The starting design is an 85-residue minibinder against a bacterial type II toxin-antitoxin system toxin of the RelE/ParE family. All structures and binding outcomes here come from computation, and none has been measured.

Target sequence: MPIIYKIHLARNAERDIEYIFAYLMRERPSAAAKFIYKLEASPARLNYNPARFPKIRERTTRRHTYRRFLFLSYRLVYRIHRNKVLLLRVFHQAQLLRDLE

Starting design: MKKKLSKKEKKIIKRKKLAALYIRFVFYQANKKNKNKDEDDDDDDDDYYYKSSYTKESFKKVRKEVKKMFKEMFKEFAEEKKKKQ

In silico complex, binder last:
């Protein structure tokens, strides 16, 4: 039987979204809107079989397995815990990952 | 020294907060949908303590505000391009 995961947005991920949206708003309003609409679609991509997306390999000493989901030029960093997907950060693809702890 | 924000900066702050609020509602609604496909019976239970925060009515209002926000942003951007020419 397939498991349907609940999606929880961490406070740091909310702050990342605010920052990216404000940046895009100043530079290109159409990109800001597209960013929000693509995020709107993300729960449907992650509430089923969230382990299908790649693990993050930029840190090898972590206590948890982190995964990434790509949209536009961004990566959405998350981990799976029981029946939940924890959305931790949103980064531009060119950025190095920060400490997730 | 706290200094006043320009009209443009205040507008950006207001808009980013609305966008963040919209995304929170989107995730909340997605989680609720996964549990209760027949949702007529359960809408009131979520409102017992936090009635004004995450109602279906509140979500519809926030979505309308977000659509209005984007229309205004596109109009402002087009007007700014005209001024630069």
């Amino acid at each position: 039987m397939p498991i349907i995961y609940k999606i929880h947005l961490a406070r740091n991920a909310e702050r990342d979204i605010e920052y990216i949206f404000a940046y895009l708003m100043r530079e290109r309003p159409s990109a800001a809107a597209k960013f929000i609409y693509k995020l709107e679609a993300s729960p449907a991509r992650l509430n089923y079989n969230p382990a299908r997306f790649p693990k993050i390999r930029e840190r090898t000493t972590r206590r948890h397995t982190y995964r990434r989901f790509l949209f536009l030029s961004y990566r959405l960093v998350y981990r799976i815990h029981r029946n939940k997907v924890l959305l931790l950060r949103v980064f531009h693809q060119a950025q190095l990952l920060r400490d997730l702890e | 020294m706290k200094k006043k924000l320009s009209k443009k900066e205040k507008k950006i702050i207001k808009r980013k907060k609305l966008a963040a609020l919209y995304i929170r509602f989107v995730f909340y609604q997605a989680n609720k949908k996964n549990k209760n496909k027949d949702e007529d019976d359960d809408d009131d239970d979520d409102d017992y303590y936090y009635k004004s925060s995450y109602t279906k009515e509140s979500f519809k209002k926030v979505r309308k505000e977000v659509k209005k926000m984007f229309k205004e942003m596109f109009k402002e951007f087009a007007e700014e391009k005209k001024k630069k020419q």

Two binder helices meet the target, with an aspartate-rich loop between them. On the first helix, Ala19, Tyr22 and Ile23 gather around target Ile36, and Phe27 lies against target Ile7, Pro43 and Leu87. Binder Tyr22 hydrogen-bonds to target Glu40, binder Asn31 hydrogen-bonds to the backbone of target Ile7, and binder Arg24 forms a salt bridge with target Glu14. On the second helix, Phe70, Met73, Phe74 and Phe77 cover target Phe21 and the stretch from Pro29 to Tyr37.

## Mutant 1

p.Lys16Phe/p.Asn31Pro is predicted to weaken binding sharply. Binder residue 16 trades target Glu18 for Phe21, and residue 31 loses target Lys6 and Ile7, including the backbone hydrogen bond. The pose shifts. Proline cannot make that side-chain bond and tends to distort helices, so it is a likely culprit, though the edits are not separated.

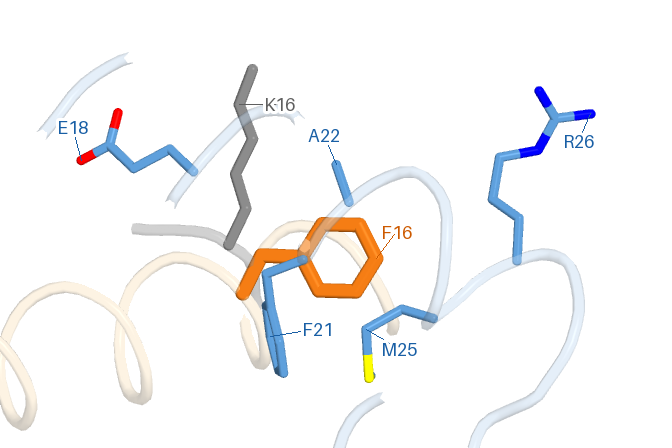
p.Lys16Phe near target Glu18, Phe21 and Ala22, with the old side chain gray, the new one orange and target residues blue. These views use one predicted model apiece and draw its polar contacts as dashes; some don't hold up in repeat predictions, and the text doesn't count them.

## Mutant 2

With p.Arg15Tyr/p.Ile23Tyr, computed binding goes down steeply. Binder Tyr15 adds target Phe21. Binder Tyr23 leaves target Ile36, reaches Leu9, Glu14 and Ile17, and hydrogen-bonds to Glu18. Despite these gains, the pose moves and binder Met69 and Phe70 lose target Phe21. The rings may be too bulky for the original fit.

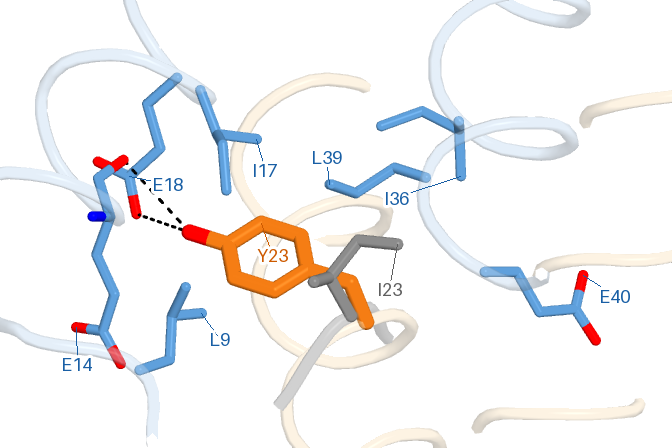
p.Ile23Tyr among target Leu9, Glu14, Ile17, Glu18, Ile36 and Leu39.

## Mutant 3

p.Ala20Ile/p.Asp47Tyr is predicted to improve binding. Binder Ile20 keeps alanine's contact with target Glu18 and extends to Ile17, plausibly burying more nonpolar surface. Binder Tyr47 meets target His8, where aspartate had no lasting partner. Either edit could contribute, and both enter the working design.

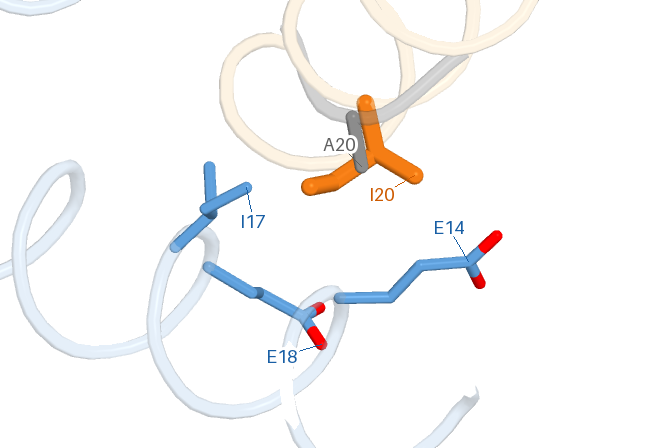
p.Ala20Ile beside target Glu14, Ile17 and Glu18.

## Mutant 4

p.Ile12Tyr/p.Phe70Trp is expected to reduce affinity. Binder Tyr12 keeps target Met25 and Arg26 and adds a hydrogen bond to the Ala22 backbone. Binder Trp70 gains target Ala32 but gives up Tyr37. The larger rings may fit less comfortably, but the contacts do not clearly explain the decline.

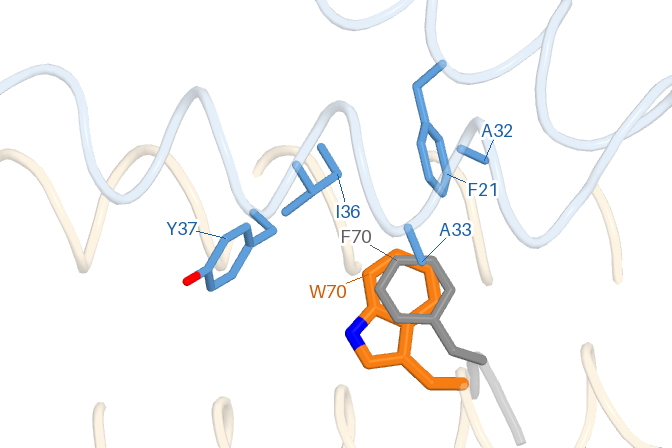
p.Phe70Trp against target Phe21, Ala32, Ala33, Ile36 and Tyr37.

## Mutant 5

Computed binding holds level with p.Asp40Glu/p.Asp43Glu/p.Tyr47Glu. None of the new loop glutamates engages the target consistently, and binder residue 47 lets go of target His8. That contact appears dispensable, which points toward Ile20 as the source of the gain in mutant 3. The working design stays as it is.

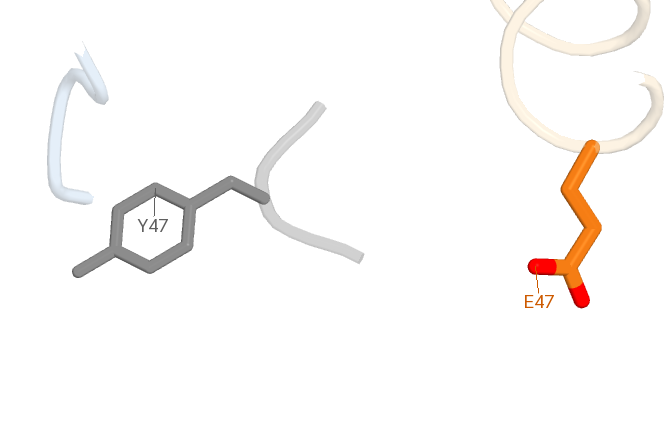
p.Tyr47Glu, with the old binder laid onto the new pose and no target residue close enough to draw.

## Mutant 6

p.Phe27Val/p.Glu39Lys/p.Phe74Met leaves predicted binding about the same and is not kept. Binder Val27 retains target Ile7 but loses Pro43 and Leu87, while binder Val26 picks up Pro43. Binder Met74 still covers target Pro29 and Ser30, and the new loop lysine finds no partner. Smaller nonpolar side chains seem tolerable at 27 and 74.

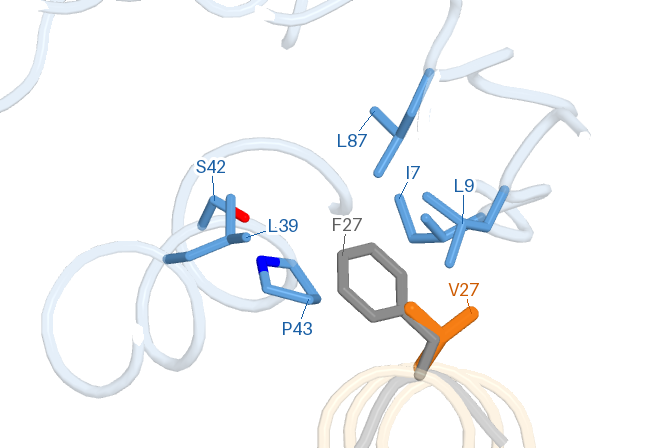
p.Phe27Val near target Ile7, Leu9, Pro43 and Leu87.

## Mutant 7

p.Arg24Ala/p.Phe27Arg/p.Phe70Met is predicted to impair binding severely. The binder can no longer be placed reliably, so new contacts cannot be read. The edits remove the salt bridge to target Glu14, put a charge where a ring met target Ile7, Pro43 and Leu87, and take away the ring beside target Phe21. Any of these could be costly.

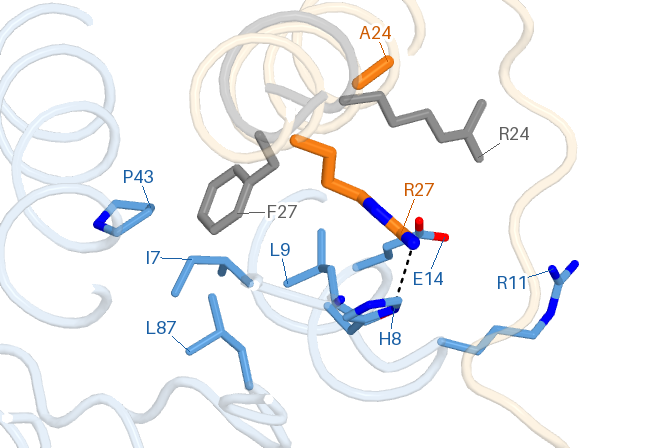
p.Phe27Arg and p.Arg24Ala, with target Ile7, Leu9, Glu14, Pro43 and Leu87.

## Mutant 8

No real change in affinity is expected from p.Asp40Glu/p.Lys61Asn/p.Arg63Lys. Binder positions 40 and 61 stay clear of the target. Binder Lys63 preserves the salt bridge that arginine makes with target Glu40 in the working design, so either positive side chain seems adequate. The edits are set aside.

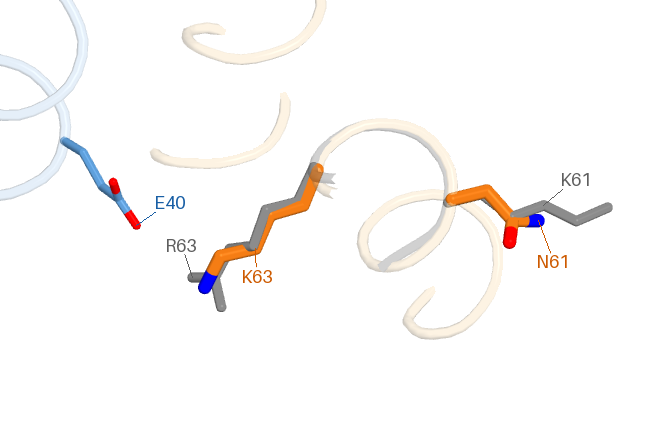
p.Arg63Lys and p.Lys61Asn, shown with target Glu40.

## Mutant 9

p.Arg15Lys/p.Tyr22Phe is expected to hurt binding. Binder Lys15 still rests against target Met25. Binder Phe22 keeps target Ile36 and Glu40 but lacks the hydroxyl that hydrogen-bonds to Glu40. That loss is the likeliest cause, and a new salt bridge from binder Glu9 to target Arg26 does not make up the difference.

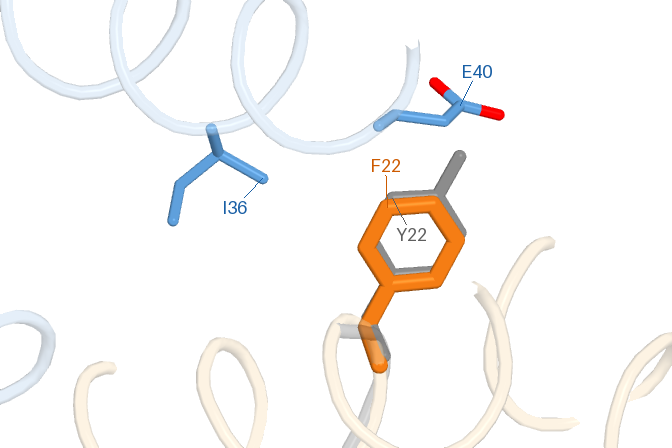
p.Tyr22Phe beside target Ile36 and Glu40.

## Mutant 10

For p.Phe27Tyr/p.Asp43Glu, computed binding hardly moves. Binder Tyr27 keeps the phenylalanine's partners, adds target Leu9 and hydrogen-bonds to Ser42. Binder Glu43 forms a salt bridge with target Lys6. Polar groups give up water to make such bonds, which may cancel the benefit. Neither edit is adopted.

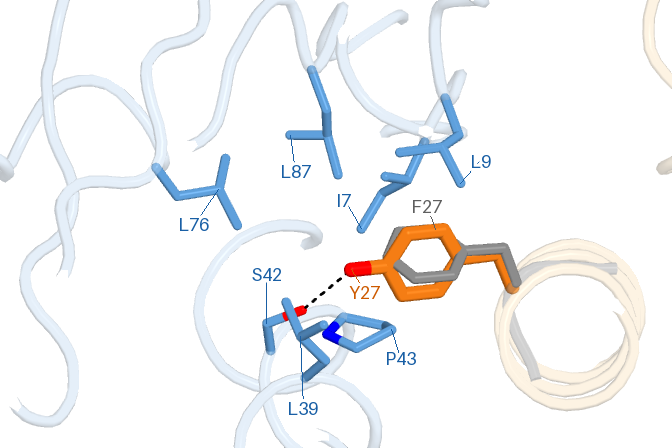
p.Phe27Tyr among target Ile7, Leu9, Ser42, Pro43 and Leu87.

## Mutant 11

p.Asn36Leu/p.Asp38Tyr is predicted to be neutral and is dropped. Binder residue 36 exchanges a hydrogen bond to the target Ile4 backbone for contact with Lys6, and Tyr38 stays unengaged. Binder Asn34 also loses a bond to the target Tyr5 backbone. These loop bonds appear to contribute little.

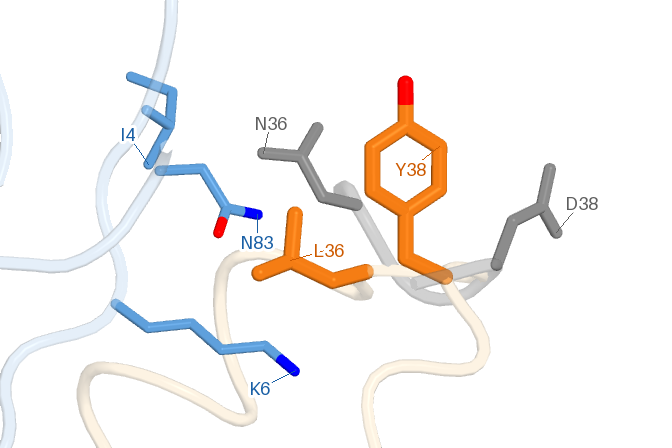
p.Asp38Tyr and p.Asn36Leu near target Ile4, Lys6 and Asn83.

## Mutant 12

Expected affinity is essentially unchanged by p.Asp40Glu/p.Asp45Glu. Both edits lengthen a binder loop side chain while keeping its charge, and neither position holds the target before or after. The working design keeps its aspartates.

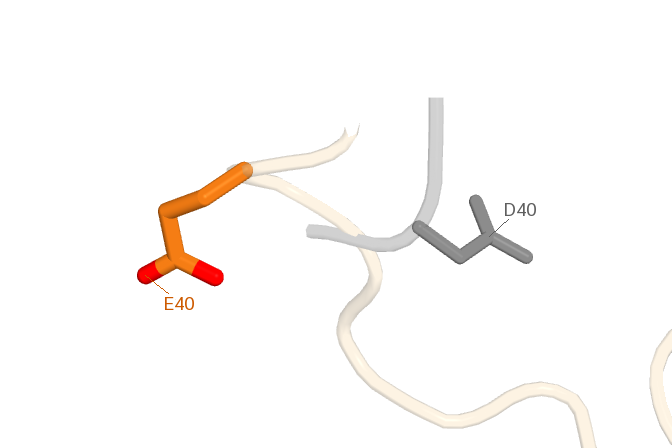
p.Asp40Glu, with the old binder laid onto the new pose and no target residue near enough to show.

## Mutant 13

p.Ile12Ala/p.Ile23Leu/p.Val26Ala is predicted to strengthen binding. Binder Leu23 retains target Ile36 and Leu39 and adds Ile17 and Glu40. The alanines pull back, with Ala12 only grazing target Met25 and Ala26 just brushing Glu40. Meanwhile, binder Tyr22 gains target Tyr37, and binder Phe27 gains target Leu9.

Leucine branches farther from the backbone than isoleucine, which may suit this spot. Smaller neighbors could also let the helix settle, and all three replacements favor helical structure. The credit cannot be divided, and the whole set joins the working design.

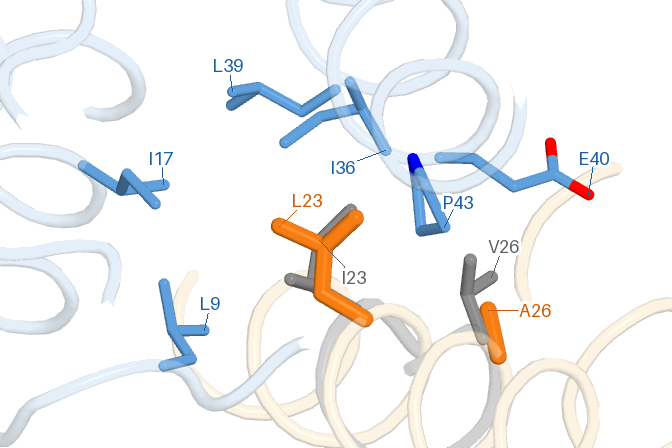
p.Ile23Leu and p.Val26Ala against target Ile17, Ile36, Leu39, Glu40 and Pro43.

## Mutant 14

p.Asn36Leu/p.Asp38Tyr/p.Asp46Glu makes little difference to computed binding and is not retained. Binder residue 36 again loses its bond to the target Ile4 backbone, and none of the new side chains settles on the target. Binder Arg24 comes close to the like-charged target Arg11, without evident cost.

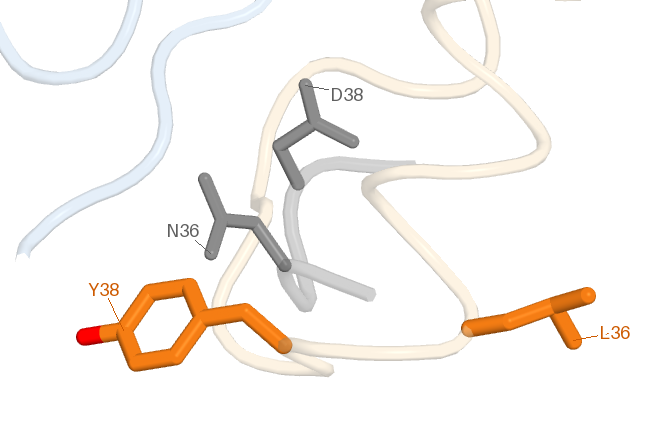
p.Asp38Tyr and p.Asn36Leu, with the old binder laid onto the new pose and no target residue within drawing range.

## Mutant 15

Computed binding goes down with p.Leu23Val/p.Asn31Asp/p.Asn34Arg. The shorter binder Val23 gives up target Ile17 and Glu40. Binder Asp31 stays by target Lys6 but loses Ile7 and its backbone hydrogen bond, perhaps because aspartate lacks asparagine's amide donor. Binder Arg34 keeps target Ile4. The bond from binder Tyr22 to target Glu40 also disappears, so several losses may add up.

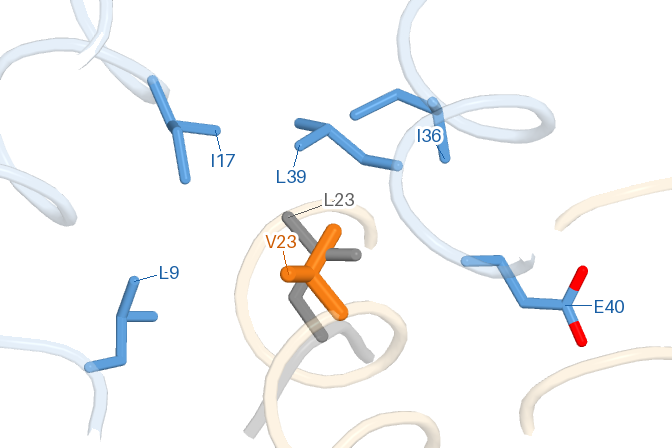
p.Leu23Val near target Ile17, Ile36, Leu39 and Glu40.

## Mutant 16

p.Tyr47Phe/p.Tyr48Lys/p.Tyr49Asn is expected neither to help nor to hurt. Binder Phe47 lies against target His8, which the tyrosine only skims in the working design. Positions 48 and 49 stay off the target, suggesting that these loop tyrosines matter little. Nothing is carried forward.

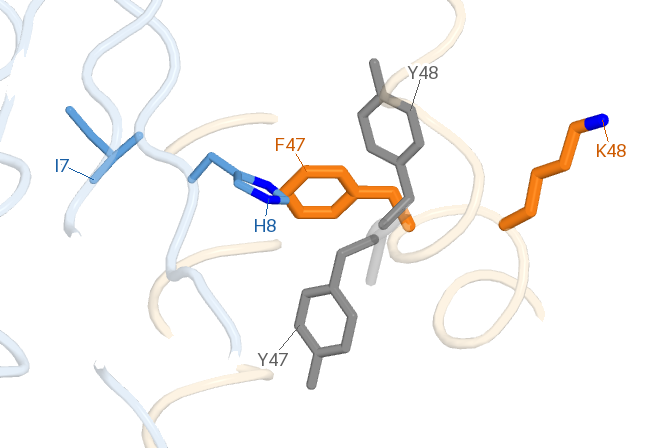
p.Tyr47Phe and p.Tyr48Lys near target Ile7 and His8, with the old binder laid onto the new pose.

## Mutant 17

p.Phe27Arg/p.Asp41Glu is expected to reduce affinity drastically. As in mutant 7, no trustworthy binding position emerges. The edit at binder position 41 is conservative and affects a residue without a target partner, so Arg27 is the probable cause. It brings a charge to the nonpolar patch of target Ile7, Leu9, Pro43 and Leu87.

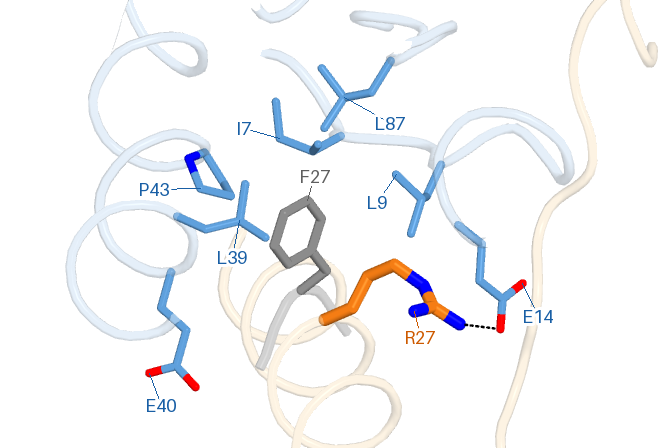
p.Phe27Arg with target Ile7, Leu9, Leu39, Pro43 and Leu87.

## Mutant 18

Predicted binding stays level with p.Ala12Val/p.Phe27Tyr/p.Tyr47Val. Binder Val12 restores fuller contact with target Met25, while Val47 leaves the target. Binder Tyr27 keeps the nonpolar patch and hydrogen-bonds to target Ser42 and the Leu39 backbone. Again the hydroxyl brings no evident advantage, and the working design stands.

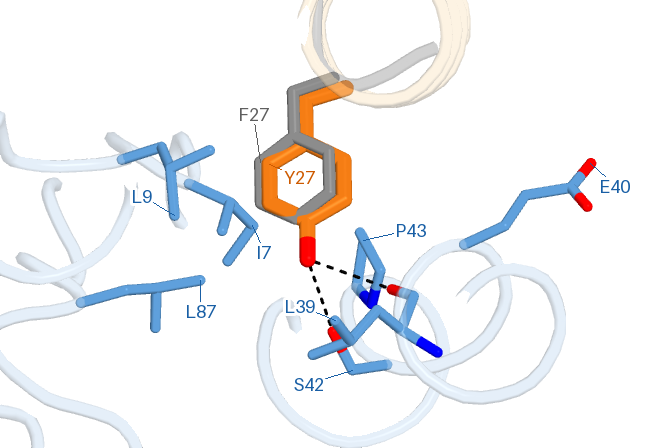
p.Phe27Tyr surrounded by target Ile7, Leu9, Leu39, Ser42, Pro43 and Leu87.

## Mutant 19

p.Tyr22Glu/p.Asn31Tyr is predicted to impair binding heavily. Binder Glu22 loses target Ile36 and Tyr37 and replaces the hydrogen bond to Glu40 with a close approach of negative charges. Binder Tyr31 lies along target Ile4, Tyr5 and Lys6 but forfeits the Ile7 backbone bond. Repulsion and lost anchoring plausibly both contribute.

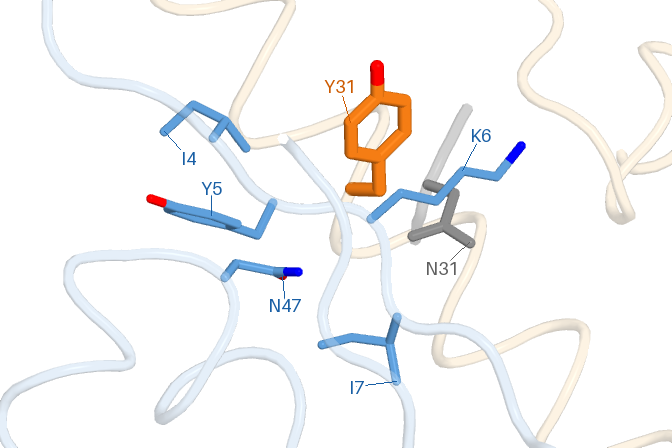
p.Asn31Tyr alongside target Ile4, Tyr5, Lys6 and Ile7.

## Final design

The best design overall is mutant 13, which differs from the start by p.Ile12Ala/p.Ala20Ile/p.Ile23Leu/p.Val26Ala/p.Asp47Tyr. It is predicted to bind better than the starting design, and its interface is modelled with confidence.

Final sequence: MKKKLSKKEKKAIKRKKLAILYLRFAFYQANKKNKNKDEDDDDDDDYYYYKSSYTKESFKKVRKEVKKMFKEMFKEFAEEKKKKQ

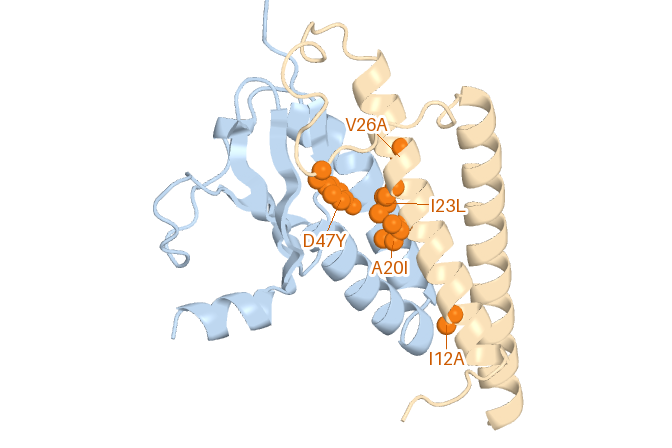
The whole final complex, with the target pale blue, the binder pale orange and side chains that differ from the start as orange spheres.

## What the target wants

The predictions favor a helix with a well-fitted nonpolar face, though most edits come in groups and single-position preferences remain inferences. Binder Ile20 reaches target Ile17, Leu23 spans target Ile17, Ile36 and Leu39, and alanine suffices at 12 and 26. Binder position 27 needs an uncharged, largely nonpolar side chain by target Ile7, with phenylalanine, tyrosine and valine all tolerated. On the second helix, Phe70 against target Phe21 and Ile36 is the best-supported choice, while 74 accepts methionine.

The favored polar anchors are binder Tyr22, bonded to target Glu40, and binder Asn31, bonded to the target Ile7 backbone. Every mutant that replaces either has weaker predicted binding. The salt bridge from binder Arg24 to target Glu14 is worth keeping, on thinner evidence.

The predictions argue against arginine at binder position 27, a negative charge at 22, proline at 31, tyrosine or valine at 23, and a larger ring at 70. The acidic loop tolerates many edits, but extra contacts there show no clear computed benefit.